# Side-chain substitutions in a minibinder against dual specificity protein phosphatase 19

The target was dual specificity protein phosphatase 19 from Strongyloidea nematodes, identified by orthology to a human protein. Its sequence may cover just one domain. The site combined helices, a short strand and several loops, with both charged and nonpolar side chains.

Target sequence: MCCVSVQTFSLSHSAFSGVSKRRQKKVERAARMGFVVDLEPDLQLAKICPGLYLGSQDVAGDLSILQSEGITHIANCATGVPNYYPKKFKYLSLEVLDLPWTDIVHDFPKVHGFIKNCVDNGGKVLVHCNAGISRAATFVISYLMAYHHMPLQLALETVKKARPKVRPNVGFMKQLASFEQSLRT

Starting binder, 92 residues: MSELVKRIMEKFVRKHKIGNEFLIFYVLENLSDEELEEMLRAHLALEEAERTGSSGGAYREAKRTFLRLAEKAVELQRKNKIPFKRTVYIAQ

Backbone model:
């Protein structure tokens, strides 16, 4: 028995404070169609390990936070999310769809190389997608597996400790499990 | 959201090479109130069809309506180019 209402965004009075009636109507319609609606920016810049950070597009668009932490590199892993500051950071841009059958493993070498090159030269890299929950998290988890030699379960727990909302889609979890086996051969 | 609707949406977003979260944004920002209610009715009819195991005319009409409005939203977004401002993602 899965409670679908737990997945439905519950609109509190404080969540609607200062929000127009037109916007409230849009949020309510999205919820009725089964979408989680994010009314607050997610500005967490989650430190996974030295030089490696994970977040949503919201923090990727916050120059003050990015500069305060000393971010130098950004891996943008989401189809349709712009590179917000192309003259200020070194970007890797990937068009990855958050779908269970997206072949995300195909892009691991490029993302892993971008992370490793940044960190090895004393830089700080933000890996992000739209929500920072699935696509970007999968790349970070796989990097920990390949370059920090963590089993999948430990890598997932490490990333979730830093960013509790991390939840790669079921297809990405299957691909990470296969990737783990490939690393042992 | 039902597995049937999830699969219909996932095939659609793959075809158009857009993120799941962007389809709902395109729908909400570009369709009229009347079209949004029509799309919601189609969505609910698809969930009913999955619950009852139906694959008849009601299922086909609901799927056609849902996809037609999704196509319209994508076409309007291409024309209107409304900036993406908020994160919306599929409930799990």
């Amino acid at each position: 028995m899965c409670c679908v209402s737990v997945q439905t965004f519950s609109l509190s009075h404080s969540a609607f404070s200062g929000v127009s009636k037109r916007r409230q109507k849009k949020v309510e319609r999205a919820a009725r169609m089964g979408f989680v609606v994010d009314l607050e920016p997610d500005l967490q810049l989650a430190k996974i390990c030295p030089g490696l950070y994970l977040g949503s597009q919201d923090v990727a668009g916050d120059l003050s936070i990015l500069q305060s932490e000393g971010i130098t590199h950004i891996a943008n892993c989401a189809t349709g999310v712009p590179n917000y500051y192309p003259k200020k950071f070194k970007y890797l841009s990937l068009e990855v769809l958050d779908l269970p059958w997206t072949d995300i493993v195909h892009d691991f070498p490029k993302v892993h190389g971008f992370i490793k090159n940044c960190v090895d030269n004393g830089g700080k890299v933000l890996v992000h997608c739209n929500a920072g929950i699935s696509r970007a998290a999968t790349f970070v988890i796989s990097y920990l597996m390949a370059y920090h030699h963590m089993p999948l379960q430990l890598a997932l727990e490490t990333v979730k400790k830093a960013r509790p909302k991390v939840r790669p889609n079921v297809g990405f979890m299957k691909q990470l499990a296969s990737f783990e086996q490939s690393l042992r051969t | 959201m039902s597995e049937l609707v999830k699969r219909i949406m996932e095939k659609f977003v793959r075809k158009h090479k857009i993120g799941n979260e962007f389809l709902i944004f395109y729908v909400l920002e570009n369709l009229s109130d009347e079209e949004l209610e029509e799309m919601l009715r189609a969505h609910l009819a698809l969930e009913e069809a999955e619950r009852t195991g139906s694959s008849g005319g009601a299922y086909r009409e609901a799927k056609r309506t849902f996809l037609r409005l999704a196509e319209k939203a994508v076409e309007l977004q291409r024309k209107n180019k409304i900036p993406f401002k908020r994160t919306v993602y599929i409930a799990q």

All structures and binding effects here came from computation, not measurement. Each candidate was built from and compared with the best design so far, called the template.

## 1. N20→D and H43→F

The predicted affinity of the variant carrying N20→D in helix 2 and H43→F in helix 3 sank below the template's. Neither design could be placed reliably on the target, so contacts offered no explanation. Both substitutions were dropped.

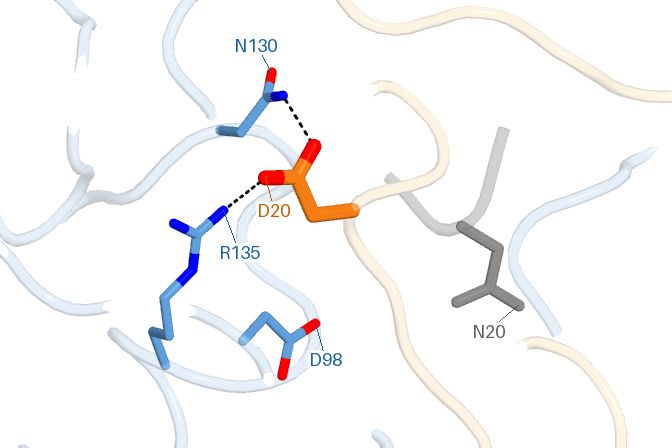
N20→D near target D98, N130 and R135, with the old binder laid onto the new pose (old side chain gray, new one orange, target residues blue). Here and below, any dashes link polar atoms that lie close in one sampled model; the discussion ignores those that don't recur across predictions.

## 2. H43→V

According to the structural model, H43→V decreased binding. Valine is β-branched and tends to suit helices poorly, but with no dependable pose the cause stayed open. H43 remained.

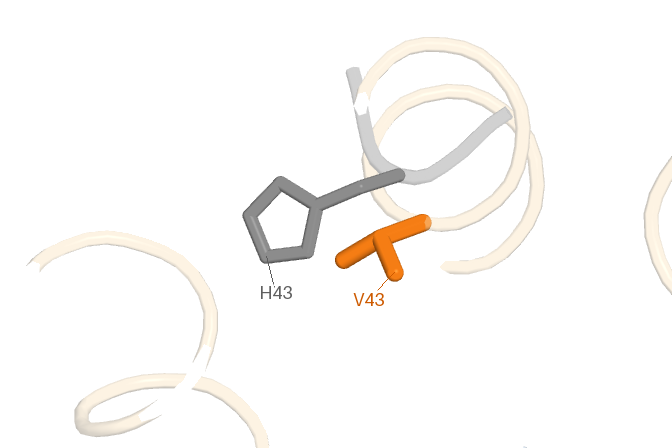
H43→V, with the old binder laid onto the new pose and no target residue near enough to draw.

## 3. I18→W and F84→L

What the loop substitutions I18→W and F84→L produced was weaker predicted binding. One added aromatic bulk and the other removed it. The pose remained uncertain, their effects could not be separated, and neither was kept.

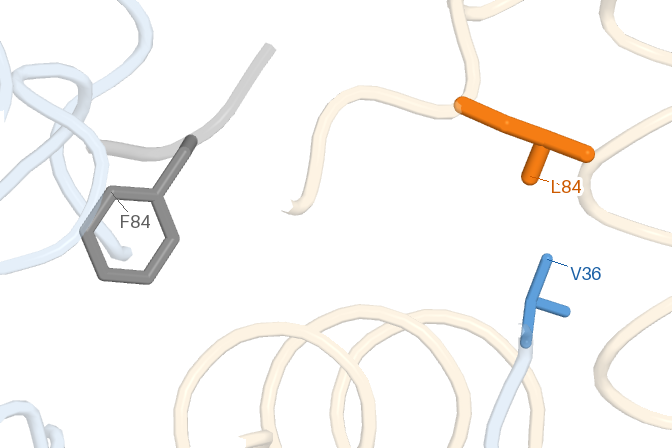
F84→L near target V36, with the old binder laid onto the new pose.

## 4. L28→S

After L28→S, the binder was expected to bind more loosely. Serine removed nonpolar surface from helix 2 and is a poorer helix former, though no trustworthy contacts were available to explain the result. The starting design remained the template.

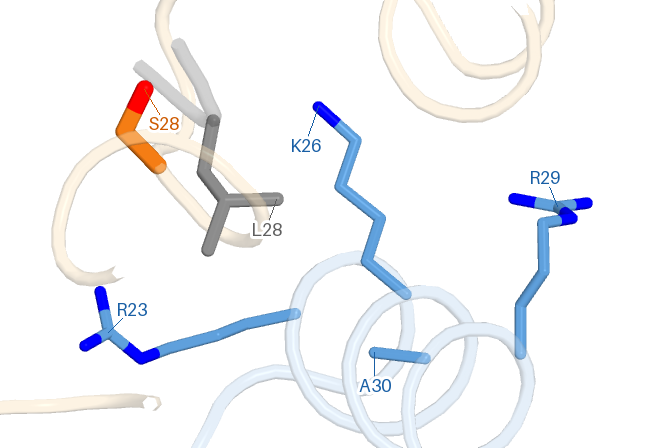
L28→S with target R23, K26, R29 and A30.

## 5. F84→R

The F84→R variant's predicted affinity rose above the template's. The binder now had a well-defined pose, in which this loop arginine hydrogen-bonded to target Q57 and N130. Phenylalanine offers those amides no hydrogen-bond donor, so a long polar side chain probably suited them better. This candidate became the template.

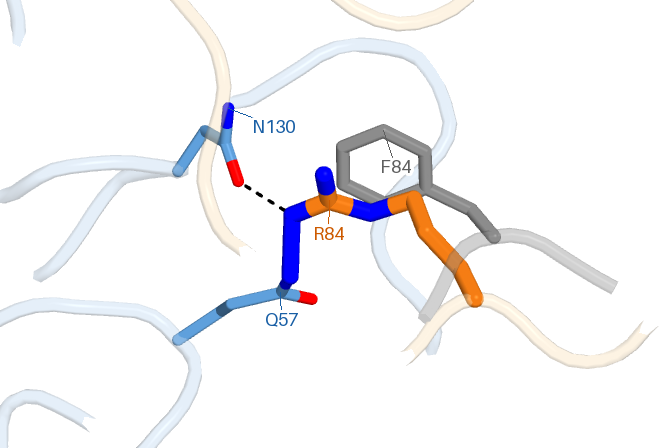
F84→R with target Q57 and N130.

## 6. F22→R

According to the model, F22→R decreased binding sharply. From helix 2, F22 had rested against target T79, G80 and V81, whereas the variant had no reliable placement. A flat ring can lie close to the backbone exposed at a glycine, and a flexible, charged arginine was probably a poor substitute. F22 stayed.

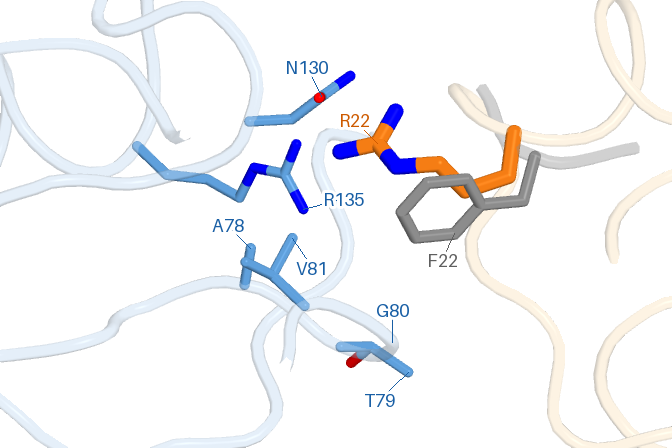
F22→R laid onto the earlier pose, with target A78, T79, G80, V81, N130 and R135.

## 7. E10→K

What E10→K produced was much weaker computed binding. E10, in helix 1, had lain against target L99 and W101, and the pose became uncertain with lysine. Both side chains have a nonpolar stem, so the charge reversal or extra length may have spoiled the fit. The template was unchanged.

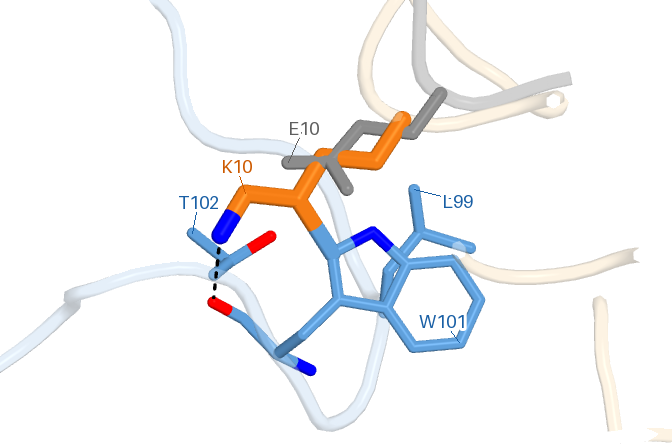
E10→K with target L99, W101 and T102.

## 8. R7→I

After R7→I, the binder was predicted to hold more loosely. R7, also in helix 1, had made no consistent target contact, yet the variant lacked a dependable pose. The contacts did not explain the loss, and isoleucine was dropped.

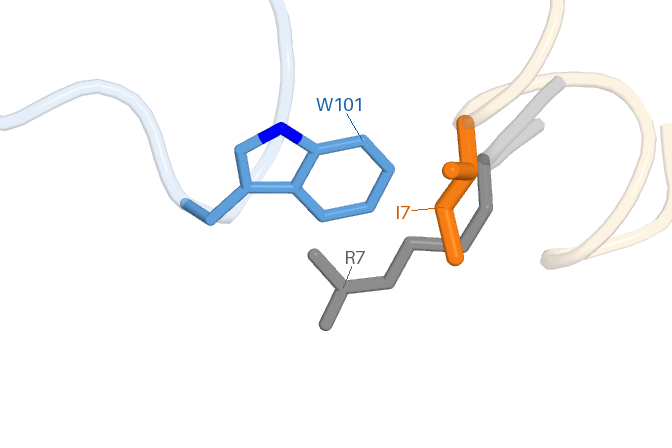
R7→I with target W101.

## 9. R7→M

The R7→M variant's modelled affinity fell below the template's, and its placement was again uncertain. Methionine is unbranched and comfortable in helices, so branching alone could not account for both results here. Arginine's charge or reach may have mattered, and it was retained.

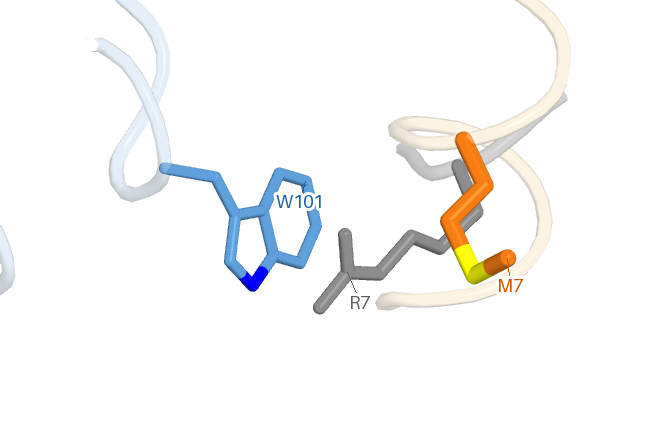
R7→M with target W101.

## 10. E10→F

In the structural model, E10→F greatly decreased binding. A ring might seem a natural partner for target L99 and W101, but glutamate's contacts gave way to an unresolved pose. Together with the lysine result, this suggested a specific need for glutamate's shape or carboxylate. E10 stayed.

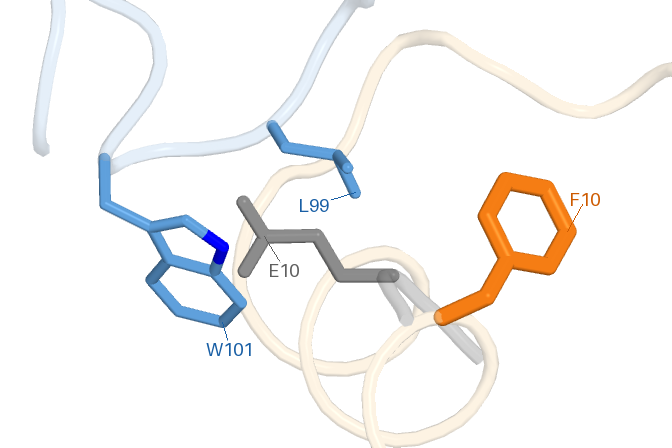
E10→F laid onto the earlier pose, with target L99 and W101.

## 11. K6→L

What K6→L produced was far tighter predicted binding. K6 had found no lasting partner on the target, whereas leucine nestled against target L99 and W101. It probably buried their nonpolar surface without the cost of desolvating a charge. Just one helical turn from binder E10, the same target pair thus favored quite different chemistry.

Elsewhere, binder E3 gained contact with target W101, binder D33 formed a salt bridge with target K25, and binder Q92 met target R167. These may have shared in the gain. This candidate became the template.

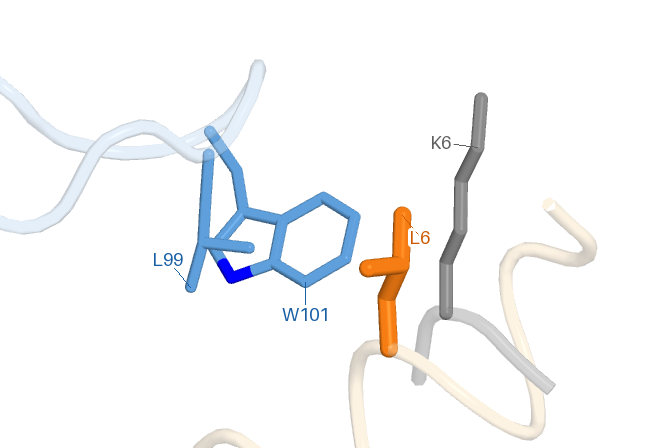
K6→L with target L99 and W101.

## 12. I24→M and R86→Y

After I24→M and R86→Y, the binder was expected to bind tighter. In helix 2, I24 had touched target F35, and the longer methionine reached target M33 as well. In the binder's loop, R86 had contacted target V37 while sitting near the like charge of target R23. Tyrosine removed that likely repulsion and lay against target K26, V37 and L39.

Binder Q92 also gained a hydrogen bond to the backbone of target R167. On the other hand, binder E21 came near the like charge of target D98, and binder E37 and T87 lost their packing against target R29 and N130, respectively. Neither substitution could be credited alone, and both were carried forward.

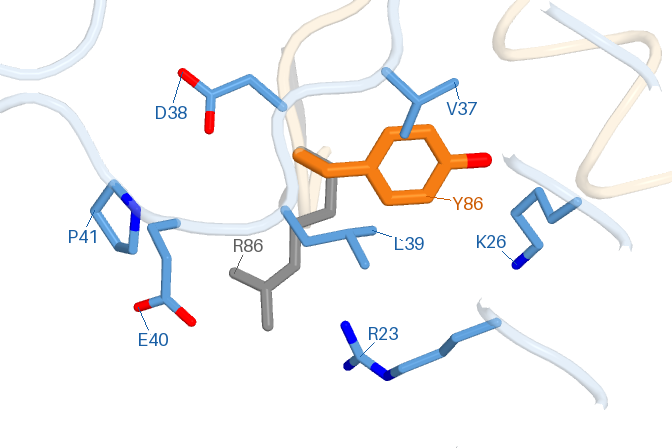
R86→Y with target R23, K26 and V37 through P41.

## 13. I90→P

The I90→P variant's predicted affinity stayed about level with the template's. Either residue at this strand position contacted target F35, so proline's ring apparently supplied enough nonpolar surface. Binder E21 traded its proximity to target D98 for a hydrogen bond with target N130, without clear net benefit. I90 was kept.

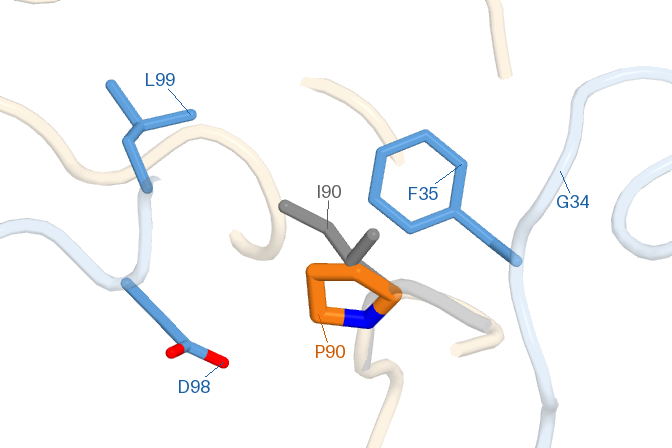
I90→P with target G34, F35, D98 and L99.

## 14. A91→R

According to the model, A91→R left binding essentially unaffected. This loop position kept its backbone hydrogen bond with target G34. Arginine added a hydrogen bond to the backbone of target A31 and contact with target G34 and V36, while binder Q92 reached target N169. The cost of ordering a flexible side chain may have offset these additions. A91 remained.

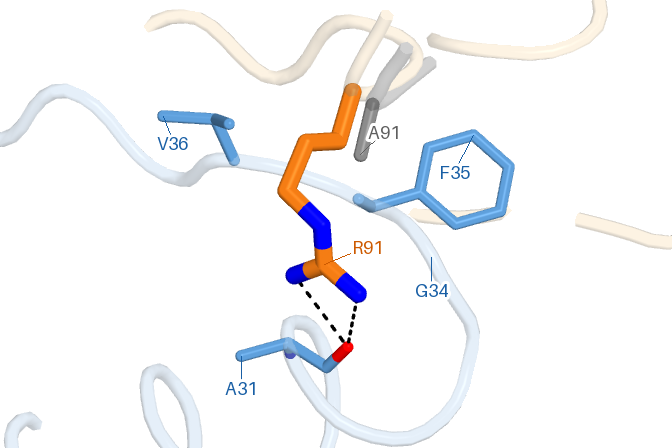
A91→R with target A31, G34, F35 and V36.

## 15. N20→I

What N20→I produced was tighter modelled binding. N20, in helix 2, had only grazed target F35, L97 and L99. Isoleucine settled against F35 and L99, and binder Q92 gained contact with target N169.

A hydrocarbon side chain probably suited this greasy patch better than an amide. That would also fit the poorer result with aspartate in candidate 1, although a second substitution confounded that comparison. I20 joined the template.

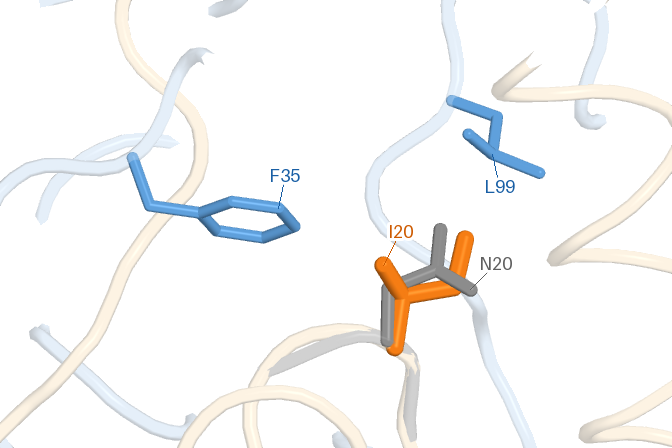
N20→I with target F35 and L99.

## 16. M24→F

After M24→F, the binder was predicted to bind far more loosely. Phenylalanine still contacted target M33 and F35, while binder E37 gained a salt bridge to target R32 and binder A91 gained packing against target G34. The contacts therefore did not explain the drop. Possibly a rigid ring fitted poorly where isoleucine and methionine had been accommodated. M24 stayed.

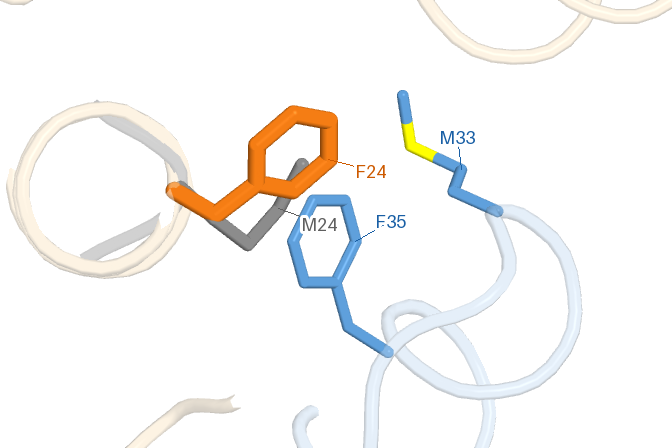
M24→F with target M33 and F35.

## 17. R84→K and A91→R

With R84→K and A91→R, computed affinity stayed roughly level with the template's. Lysine preserved R84's salt bridge to target D58 and its packing against target Q57, but lost the hydrogen bond to Q57. R91 kept the backbone bond to target G34, again bonded to the backbone of target A31, and contacted A31 and V36 instead of F35. Binder E37 also paired with target R32.

Since A91→R had been neutral on an earlier template, lysine was probably an adequate replacement at position 84. Neither substitution was adopted.

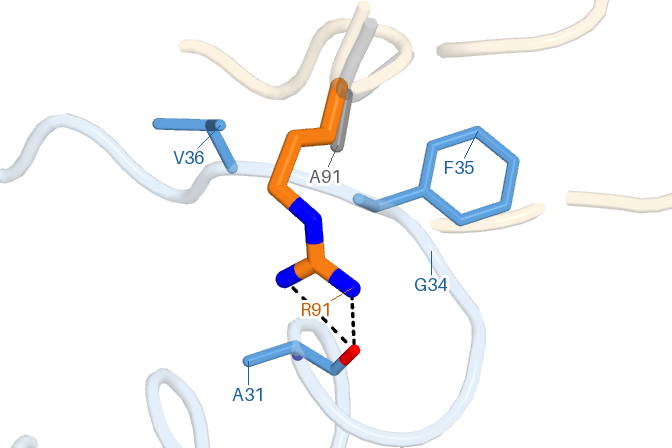
A91→R in this candidate, with target A31, G34, F35 and V36.

## 18. L28→Y

According to the structural model, L28→Y decreased binding. Leucine had contacted target K26, and tyrosine extended to target A30, M33 and V37 too, while binder A91 gained packing against target G34. Broader contact did not account for a loss, though crowding or a partly buried hydroxyl might have. With serine also worse earlier, a medium-sized aliphatic residue seemed preferable, and L28 stayed.

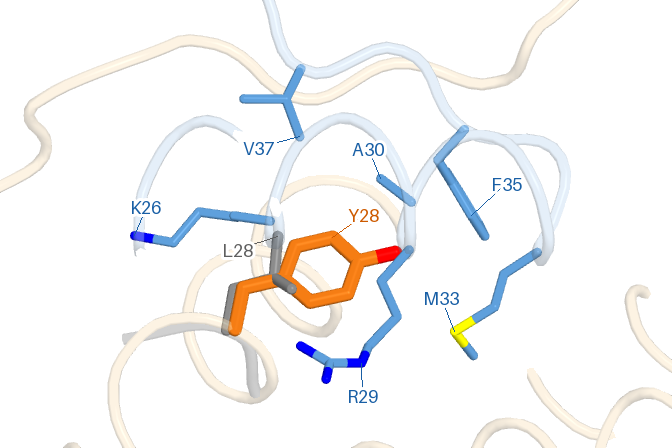
L28→Y with target K26, R29, A30, M33, F35 and V37.

## What this target wanted from a binder

The best design was candidate 15, carrying K6→L, N20→I, I24→M, F84→R and R86→Y. Its predicted binding was far better than the starting design's, and its interface was modelled with confidence.

Final sequence: MSELVLRIMEKFVRKHKIGIEFLMFYVLENLSDEELEEMLRAHLALEEAERTGSSGGAYREAKRTFLRLAEKAVELQRKNKIPRKYTVYIAQ

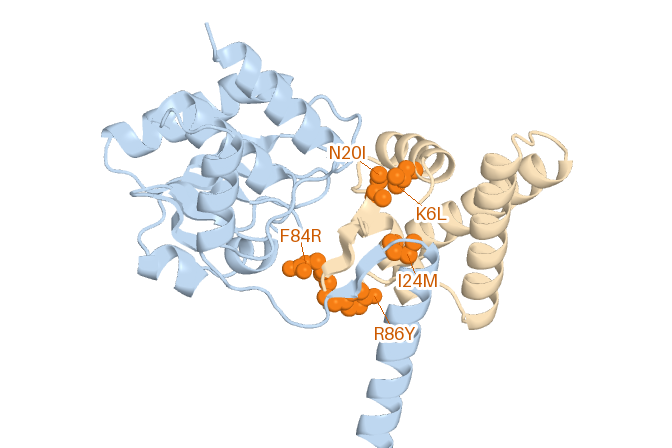
The final complex, with the target pale blue, the binder pale orange and side chains differing from the start as orange spheres.

The predictions favored aliphatic side chains over the target's nonpolar patches: binder L6 against L99 and W101, binder I20 against F35 and L99, and binder M24 against M33 and F35. Aromatic rings suited binder position 22, over target G80 and V81, and apparently position 86, although Y86 was only tested alongside M24.

Polar contacts complemented that packing. Binder E10 hydrogen-bonded to target W101, which may explain its sensitivity to replacement, and a positive residue at binder position 84 matched target D58. Binder E29, D33 and E37 met the target's basic K25, K26 and R29, while binder E21 paired with target R135. The backbones of binder T87, Y89 and A91 bonded to those of target D38, V36 and G34, which may be why side-chain changes at 90 and 91 mattered little.

The predictions most strongly disfavored arginine at binder position 22, lysine or phenylalanine at 10, and phenylalanine at 24. They also favored keeping binder R7, L28 and H43, which in the final complex contacted target W101, K26 and M33, respectively. Extra bulk was best avoided when its only merit was touching more of the target.